Mutating a minibinder against a LytTr DNA-binding domain protein

The target was a LytTr DNA-binding domain protein from Coriobacteriaceae.

Target sequence: MVIQHIQQEGQRDIKVVVTSAPADPHAIRIIDQLKTLDGKLIAYEPGTVTHRILPYNDVLFIEIHAHRCWVYCTNGMKLESSQRLYELEESLAHTEFIRISKQVIVNFDKVLRIRPEFNHRLMLELEDGTQILVTRNYVSEIKRRLSML

Starting binder sequence: MNEAEQEAVVQIAFAILDEFRREYGLSPRAVAFLRRSARHAVRKNSGDTAAAIAEAYRDILEFIVALIRGDDSFWN

Predicted complex (target, then binder):
């Protein structure tokens, strides 16, 4: 892969051009990651190539189930991501998305309530009433995010 | 209940939250979260000021137990 950074005085917006063979799966993943950095997620209708561009505000949480990455939306839709959970975690690191278990990333802007749970865990309640467990090894990340300033 | 009446109840909940903020040294981020939680409690209990305030208070206490004082020490 060749990367070129061109700097121009007066350039207001970042412009990214990806040139590849048609339907190159590496190019698709790169574009999906760039959209994530631009405050949007690319997600797919399950088992298809039909995609949707999702603002972060339309996403409740992201979950790995049966080796597929599922995106749960505020409107009740369940879509699929082409990215792995660790790739999403990295791309979303500066957002309100927080990894809360090996299988789940939550949009913390959608969390309304945090309750203590036994064995050093937490229960989150989302705005749609969904309850999601924060597993023991991920509680410290929530504490860190809420205690930073 | 109209929006002005809901906002008045929200400001009561925020005053309660401010006492907890001072007592426990809550971060601005924690306060922003608990304000969002309190607004939801008021909206959920529209027309019932006592229930709205009780829910907001309980949500703050559960937050403190979960994230500030740990799993067992706040009430024991």
């Amino acid at each position: 892969m060749v990367i070129q950074h061109i700097q121009q005085e007066g350039q207001r917006d970042i412009k990214v051009v990806v040139t590849s063979a048609p339907a190159d799966p590496h190019a698709i993943r790169i574009i999906d990651q760039l959209k994530t950095l631009d405050g949007k997620l690319i997600a797919y209708e399950p088992g298809t190539v039909t995609h949707r561009i999702l603002p972060y505000n339309d996403v409740l949480f992201i979950e790995i189930h049966a080796h597929r990455c599922w995106v749960y939306c505020t409107n009740g839709m369940k879509l699929e991501s082409s990215q792995r959970l660790y790739e999403l975690e990295e791309s979303l690191a500066h957002t309100e998305f927080i990894r809360i278990s090996k299988q789940v990333i939550v949009n913390f802007d959608k969390v309304l309530r945090i309750r203590p749970e036994f064995n050093h865990r937490l229960m989150l309640e989302l705005e749609d009433g969904t309850q999601i467990l924060v597993t023991r090894n991920y509680v410290s990340e929530i504490k860190r995010r809420l205690s930073m300033l | 209940m109209n929006e002005a009446e809901q906002e008045a109840v929200v400001q009561i909940a925020f005053a309660i939250l401010d006492e907890f903020r001072r007592e426990y040294g809550l971060s601005p981020r924690a306060v922003a979260f608990l304000r969002r939680s309190a607004r939801h409690a008021v909206r959920k209990n529209s027309g019932d000021t006592a229930a709205a305030i009780a829910e907001a208070y309980r949500d703050i206490l559960e937050f403190i137990v979960a994230l500030i004082r740990g799993d067992d020490s706040f009430w024991n």

None of these binders was made or assayed; all structures and binding effects were predicted.

1. Against the starting binder, mutating aspartate 59 to alanine and aspartate 71 to methionine won on predicted binding. In helix 3, Ala59 gave up a salt bridge to target Arg113 but still rested against it. Loop residue Asp71 had only grazed target His120, whereas Met71 lay against target Pro116, a nonpolar surface suited to methionine. Neither mutation was tried alone, and both were carried forward as the new parent.

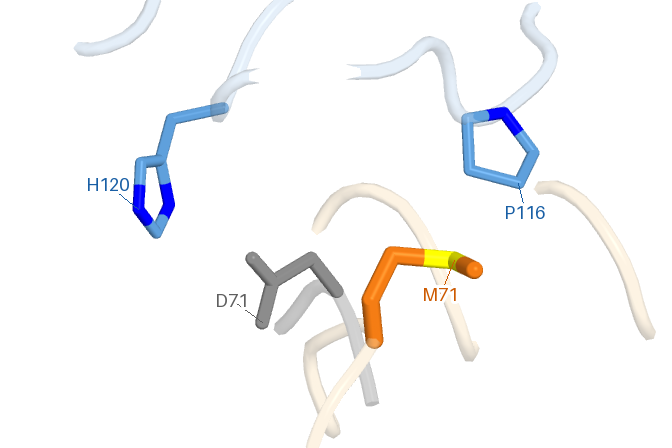
Aspartate 71 to methionine near target Pro116 and His120, with the old side chain gray, the new one orange and target residues blue. Here and below, any dashes link polar atoms that lie close in one sampled model; the text counts only contacts that most of the models share.

2. In terms of modelled binding, isoleucine 60 to tyrosine with phenylalanine 63 to methionine made the design far inferior to the parent. Both sites lay in helix 3, but position 60 had no lasting target contact with either side chain. Phe63 had spanned target Ile114, Leu146 and Met148; Met63 reached only Leu146, and the binder shifted. Poorer coverage of this hydrophobic patch was a plausible cause, although the tyrosine could also have contributed.

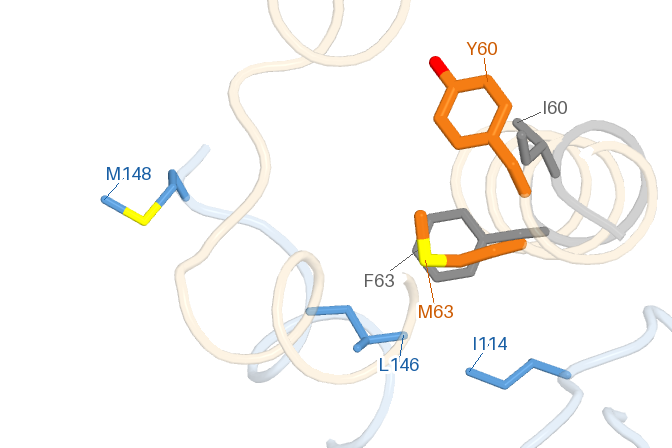
Phenylalanine 63 to methionine and isoleucine 60 to tyrosine, with target Ile114, Leu146 and Met148.

3. After mutation of alanine 41 to valine, the binder was predicted to bind more loosely. This helix 2 position went from no stable contact to brushing target Arg113. Binder His40 gained a hydrogen bond to target Glu125, but binder Arg36, Phe63 and Leu67 lost contact with target Asp109, Met148 and Leu122, respectively. The branched side chain may have disturbed how the helices sat, and alanine was retained.

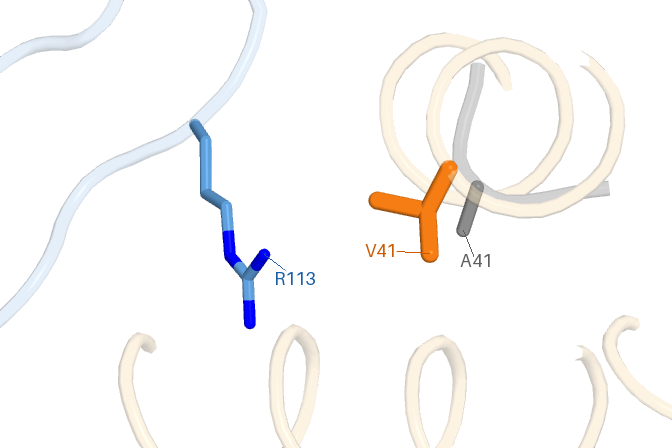
Alanine 41 to valine beside target Arg113.

4. With glutamate 19 mutated to arginine, computed binding stayed about level. Neither side chain engaged the target from this helix 1 site, which probably explained why a charge reversal was tolerated. A hydrogen bond again appeared between binder His40 and target Glu125, without evident benefit, and the parent was kept.

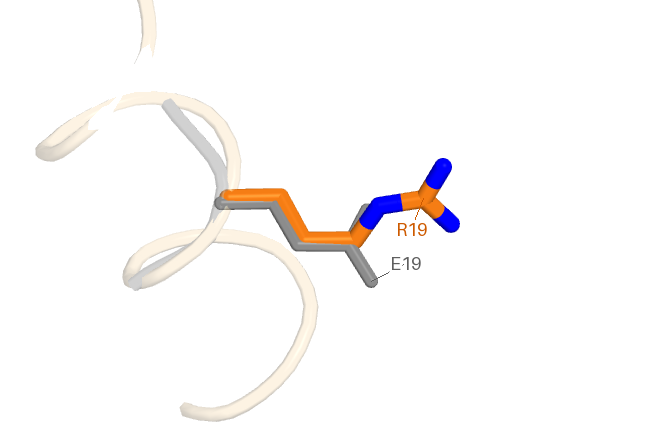
Glutamate 19 to arginine, with no target residue near enough to draw.

5. The glutamate 62 to arginine mutation badly hurt predicted binding. From helix 3, Glu62 had formed a salt bridge with target Arg113 and leaned on Arg115 and Pro116. Arg62 held none of these contacts, and the binder moved. A positive charge was probably unwelcome beside the two target arginines, and the mutation was discarded.

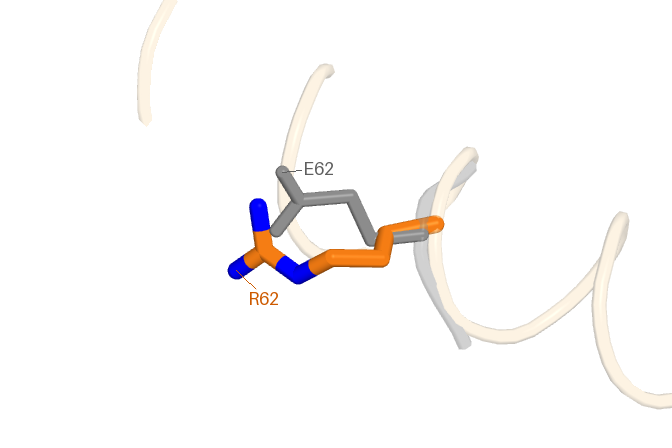
Glutamate 62 to arginine, with the old binder overlaid on the new pose and no target residue near enough to draw.

6. In this binder, phenylalanine 63 to methionine alone sharply reduced modelled binding. Met63 still touched target Ile114 and Met148 but not Leu146, and binder Phe33 lost contact with target Leu112. The methionine was therefore damaging even without the tyrosine of design 2. A flexible chain apparently could not replace a broad aromatic ring on this patch, so Phe63 stayed.

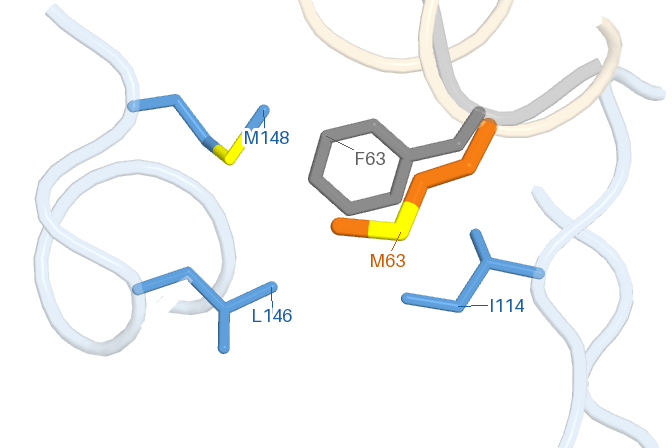
Phenylalanine 63 to methionine among target Ile114, Leu146 and Met148.

7. Against the parent, alanine 30 to glycine lost heavily on predicted binding. Ala30 in helix 2 had only skimmed target Leu146 and Met148, and Gly30 skimmed Leu146 alone. However, binder Phe63, Leu67 and Ile68 all lost their packing against target Met148. Glycine removes a methyl group and destabilizes helices, so it may have loosened the surrounding hydrophobic cluster. It was not adopted.

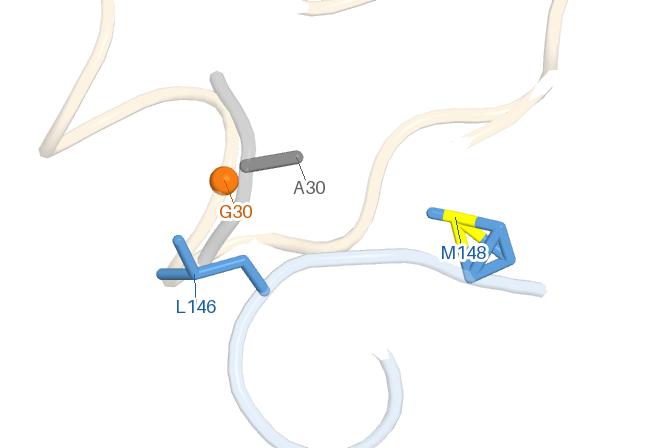
Alanine 30 to glycine near target Leu146 and Met148.

8. For expected binding, serine 27 to aspartate with glutamate 62 to alanine left the design far below the parent. Loop residue Ser27 had hydrogen-bonded to the backbone of target Leu146 and touched Ser147, while binder Glu62 had paired with target Arg113. The mutant could not be placed reliably on the target, so its contacts were unknown. Losing either polar interaction might have mattered, and both mutations were dropped.

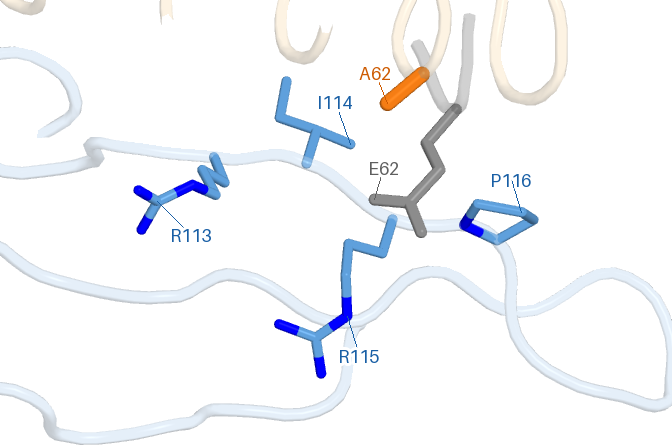
Glutamate 62 to alanine, with target Arg113, Ile114, Arg115 and Pro116.

9. After mutation of alanine 32 to arginine and phenylalanine 63 to methionine, the binder was predicted to bind much more loosely. Ala32 in helix 2 had made no persistent target contact, whereas Phe63 had covered the hydrophobic patch. No trustworthy bound arrangement emerged. Met63 had sufficed for a large loss in design 6, leaving the arginine's effect unresolved, and the parent stood.

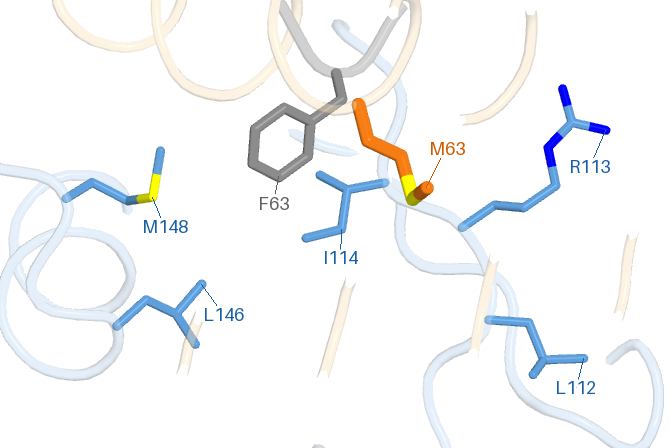
Phenylalanine 63 to methionine, with target Leu112, Arg113, Ile114, Leu146 and Met148.

10. On mutating isoleucine 68 to valine, computed binding held roughly steady. Both side chains reached from helix 3 to target Met148, suggesting that a slightly smaller branched hydrophobic residue could maintain this contact. The parent kept Ile68.

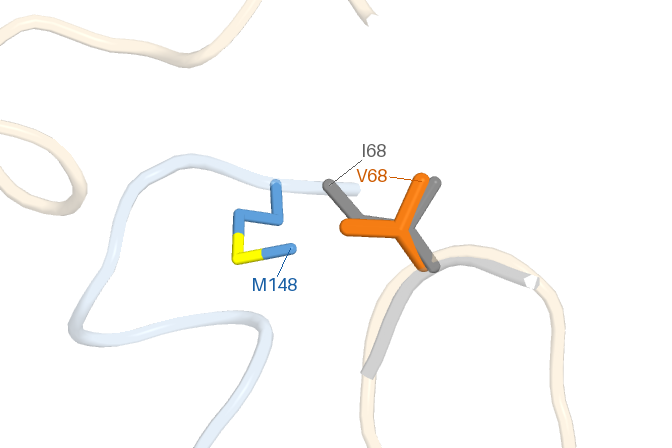
Isoleucine 68 to valine beside target Met148.

11. The arginine 58 to asparagine mutation was essentially neutral for predicted binding. Arg58 in helix 3 had placed its positive charge near target Arg113, which the uncharged Asn58 touched only lightly. Any repulsion between the arginines evidently cost little, and the mutation was not carried forward.

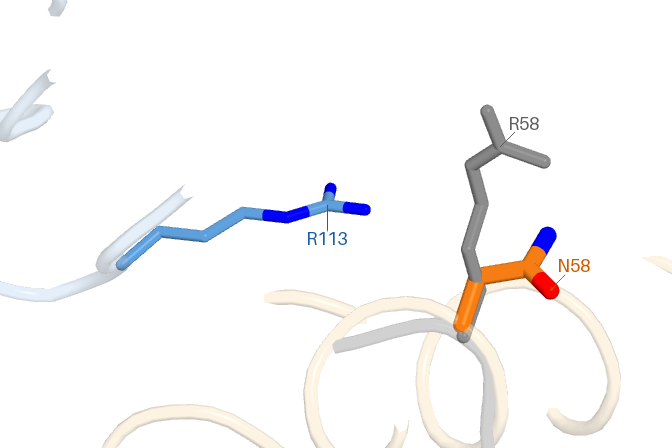
Arginine 58 to asparagine beside target Arg113.

12. In this binder, arginine 29 to methionine greatly reduced modelled binding. Arg29 in helix 2 had formed a salt bridge with target Glu96, hydrogen-bonded to the Arg145 backbone and rested on Leu146. Met29 contacted these target residues plus Ile98 and Phe108, but made neither polar bond, and the binder shifted. Wider packing seemingly could not replace those directional interactions, so Arg29 remained.

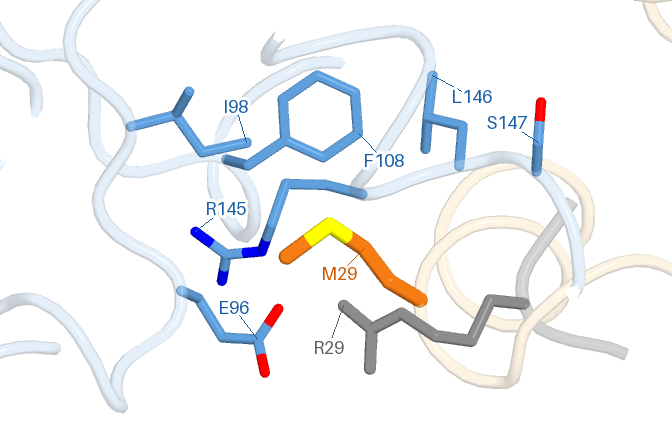
Arginine 29 to methionine among target Glu96, Ile98, Phe108, Arg145, Leu146 and Ser147.

13. Against the parent, arginine 58 to glutamine with alanine 66 to leucine lost by a wide margin on predicted binding. Gln58 just grazed target Arg113. Further along helix 3, Leu66 met target Leu122 instead of Pro116, and binder Glu62 came away from target Arg115 and Pro116. Since position 58 had tolerated asparagine, crowding by leucine was the likelier explanation, although it was not isolated. Neither mutation was kept.

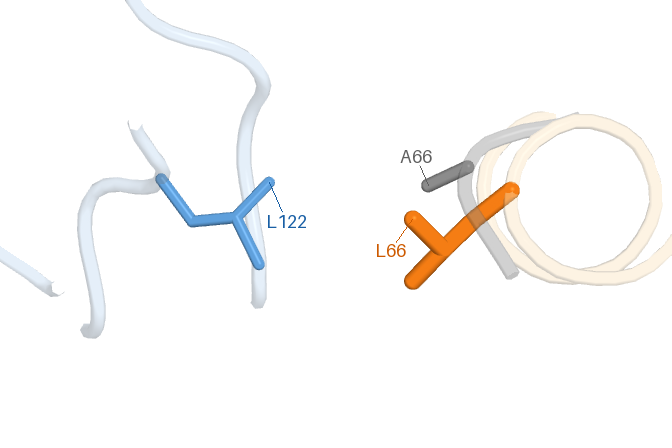
Alanine 66 to leucine near target Leu122, with the old binder overlaid on the new pose.

14. In terms of computed binding, serine 37 to arginine with arginine 58 to serine made the design much worse than the parent. In helix 2, Arg37 preserved the hydrogen bond to the target Leu112 backbone and added packing, but brought its charge beside target Arg113. Ser58 made no lasting contact, and binder Glu55 lost its salt bridge to target Arg113. Repulsion or crowding at position 37 was plausible but not separable from the second mutation, and the pair was rejected.

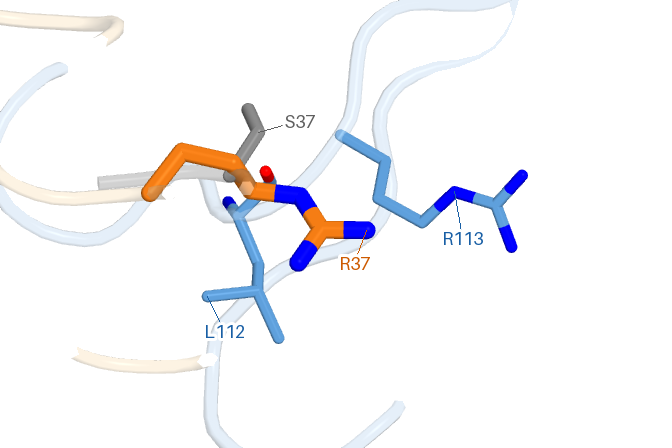
Serine 37 to arginine near target Leu112 and Arg113.

15. After mutation of arginine 36 to glutamine and alanine 66 to threonine, the binder was expected to bind far more weakly. Arg36 in helix 2 had hydrogen-bonded to the target backbone at Phe108 and Val111; the shorter Gln36 bonded at Asp109 and Val111. Thr66 touched target Leu122 as well as Pro116, while binder Glu62 and Val65 lost Pro116. Either shorter reach at 36 or added bulk at 66 could have been responsible, and the parent was unchanged.

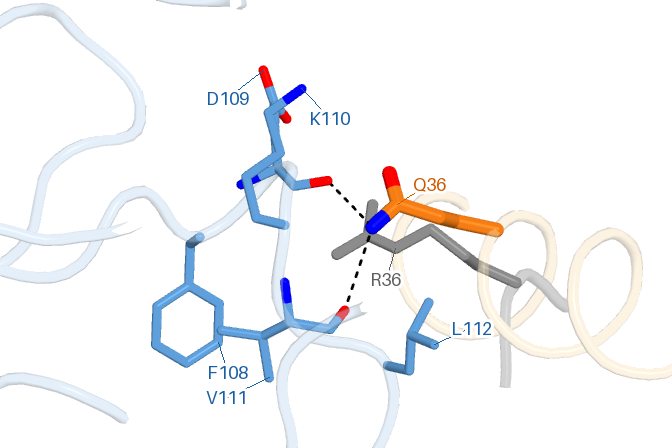
Arginine 36 to glutamine along target residues Phe108 to Leu112.

16. With aspartate 48 mutated to glutamate, predicted binding went up. Neither version of this loop residue engaged the target, yet the binder settled differently. Binder Pro28 and Arg29 gained packing against target Leu149 and Phe108, respectively, and binder Arg36 added a hydrogen bond to the target Asp109 backbone. Meanwhile, binder Arg29 lost target Leu146, and binder Glu55 and Ala59 lost target Arg113. The contacts did not explain how the mutation produced the gain. This design became the parent.

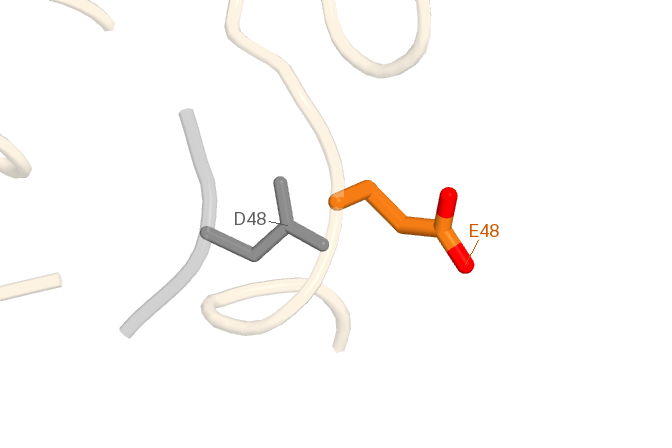
Aspartate 48 to glutamate, with no target residue near enough to draw.

17. Mutating serine 46 to proline and tryptophan 75 to aspartate was about neutral for modelled binding. Both were loop positions, and 46 had no stable target contact before or after. Trp75 had lain against target His120, Arg121, Leu122 and Val139, whereas Asp75 formed a salt bridge with target Lys143. The charge pair may have offset the lost packing, but neither mutation was adopted.

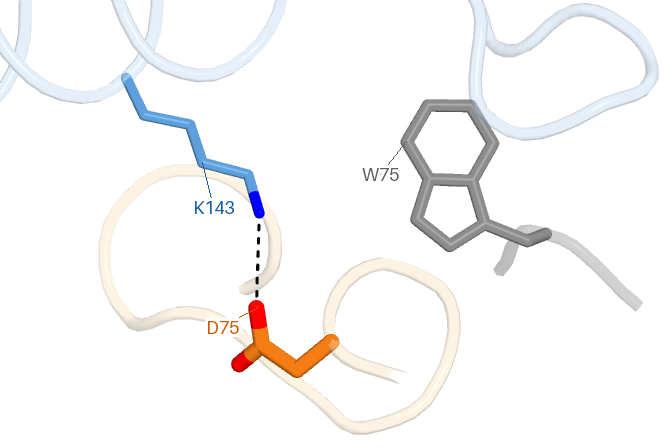
Tryptophan 75 to aspartate near target Lys143, with the old binder overlaid on the new pose.

The best binder was design 16, which combined aspartate 59 to alanine, aspartate 71 to methionine and aspartate 48 to glutamate. It was predicted to bind far better than the starting binder, with a confidently modelled interface.

Final binder sequence: MNEAEQEAVVQIAFAILDEFRREYGLSPRAVAFLRRSARHAVRKNSGETAAAIAEAYRAILEFIVALIRGMDSFWN

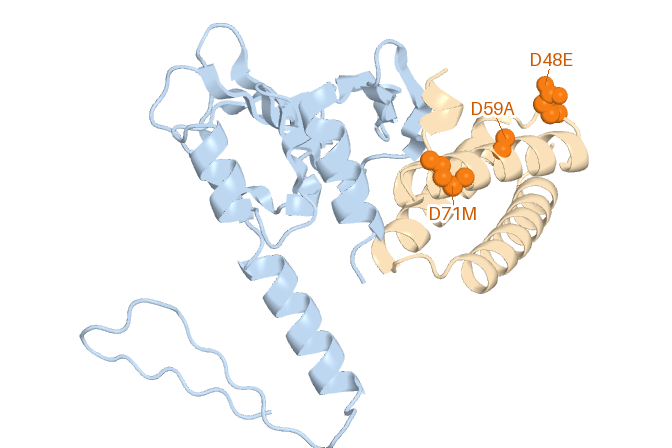
The whole final complex, with the target pale blue, the binder pale orange and side chains that differ from the start as orange spheres.

Overall, the predictions favored a hydrophobic center flanked by polar anchors. In the final model, binder Phe33 covered target Phe108 and Val111 through Ile114, binder Phe63 covered target Ile114 through Pro116, and binder Ile64, Leu67 and Ile68 extended the packing. Position 63 favored its aromatic ring, whereas 68 accepted valine. Position 29 favored arginine, which reached target Glu96 and the Arg145 backbone. Binder Ser27, Arg36 and Ser37 also hydrogen-bonded to the target backbone and seemed worth preserving, although none was mutated alone.

Around this center, the predictions favored Ala59 together with Met71, glutamate at 48, and alanine at 30, 41 and probably 66. Glutamate was preferred to arginine at 62, although it was not among the final model's main contacts. The changes to avoid were methionine at 29 or 63, glycine at 30, extra bulk at the small helical sites 41 and probably 66, and new positive charge facing target Arg113 and Arg115.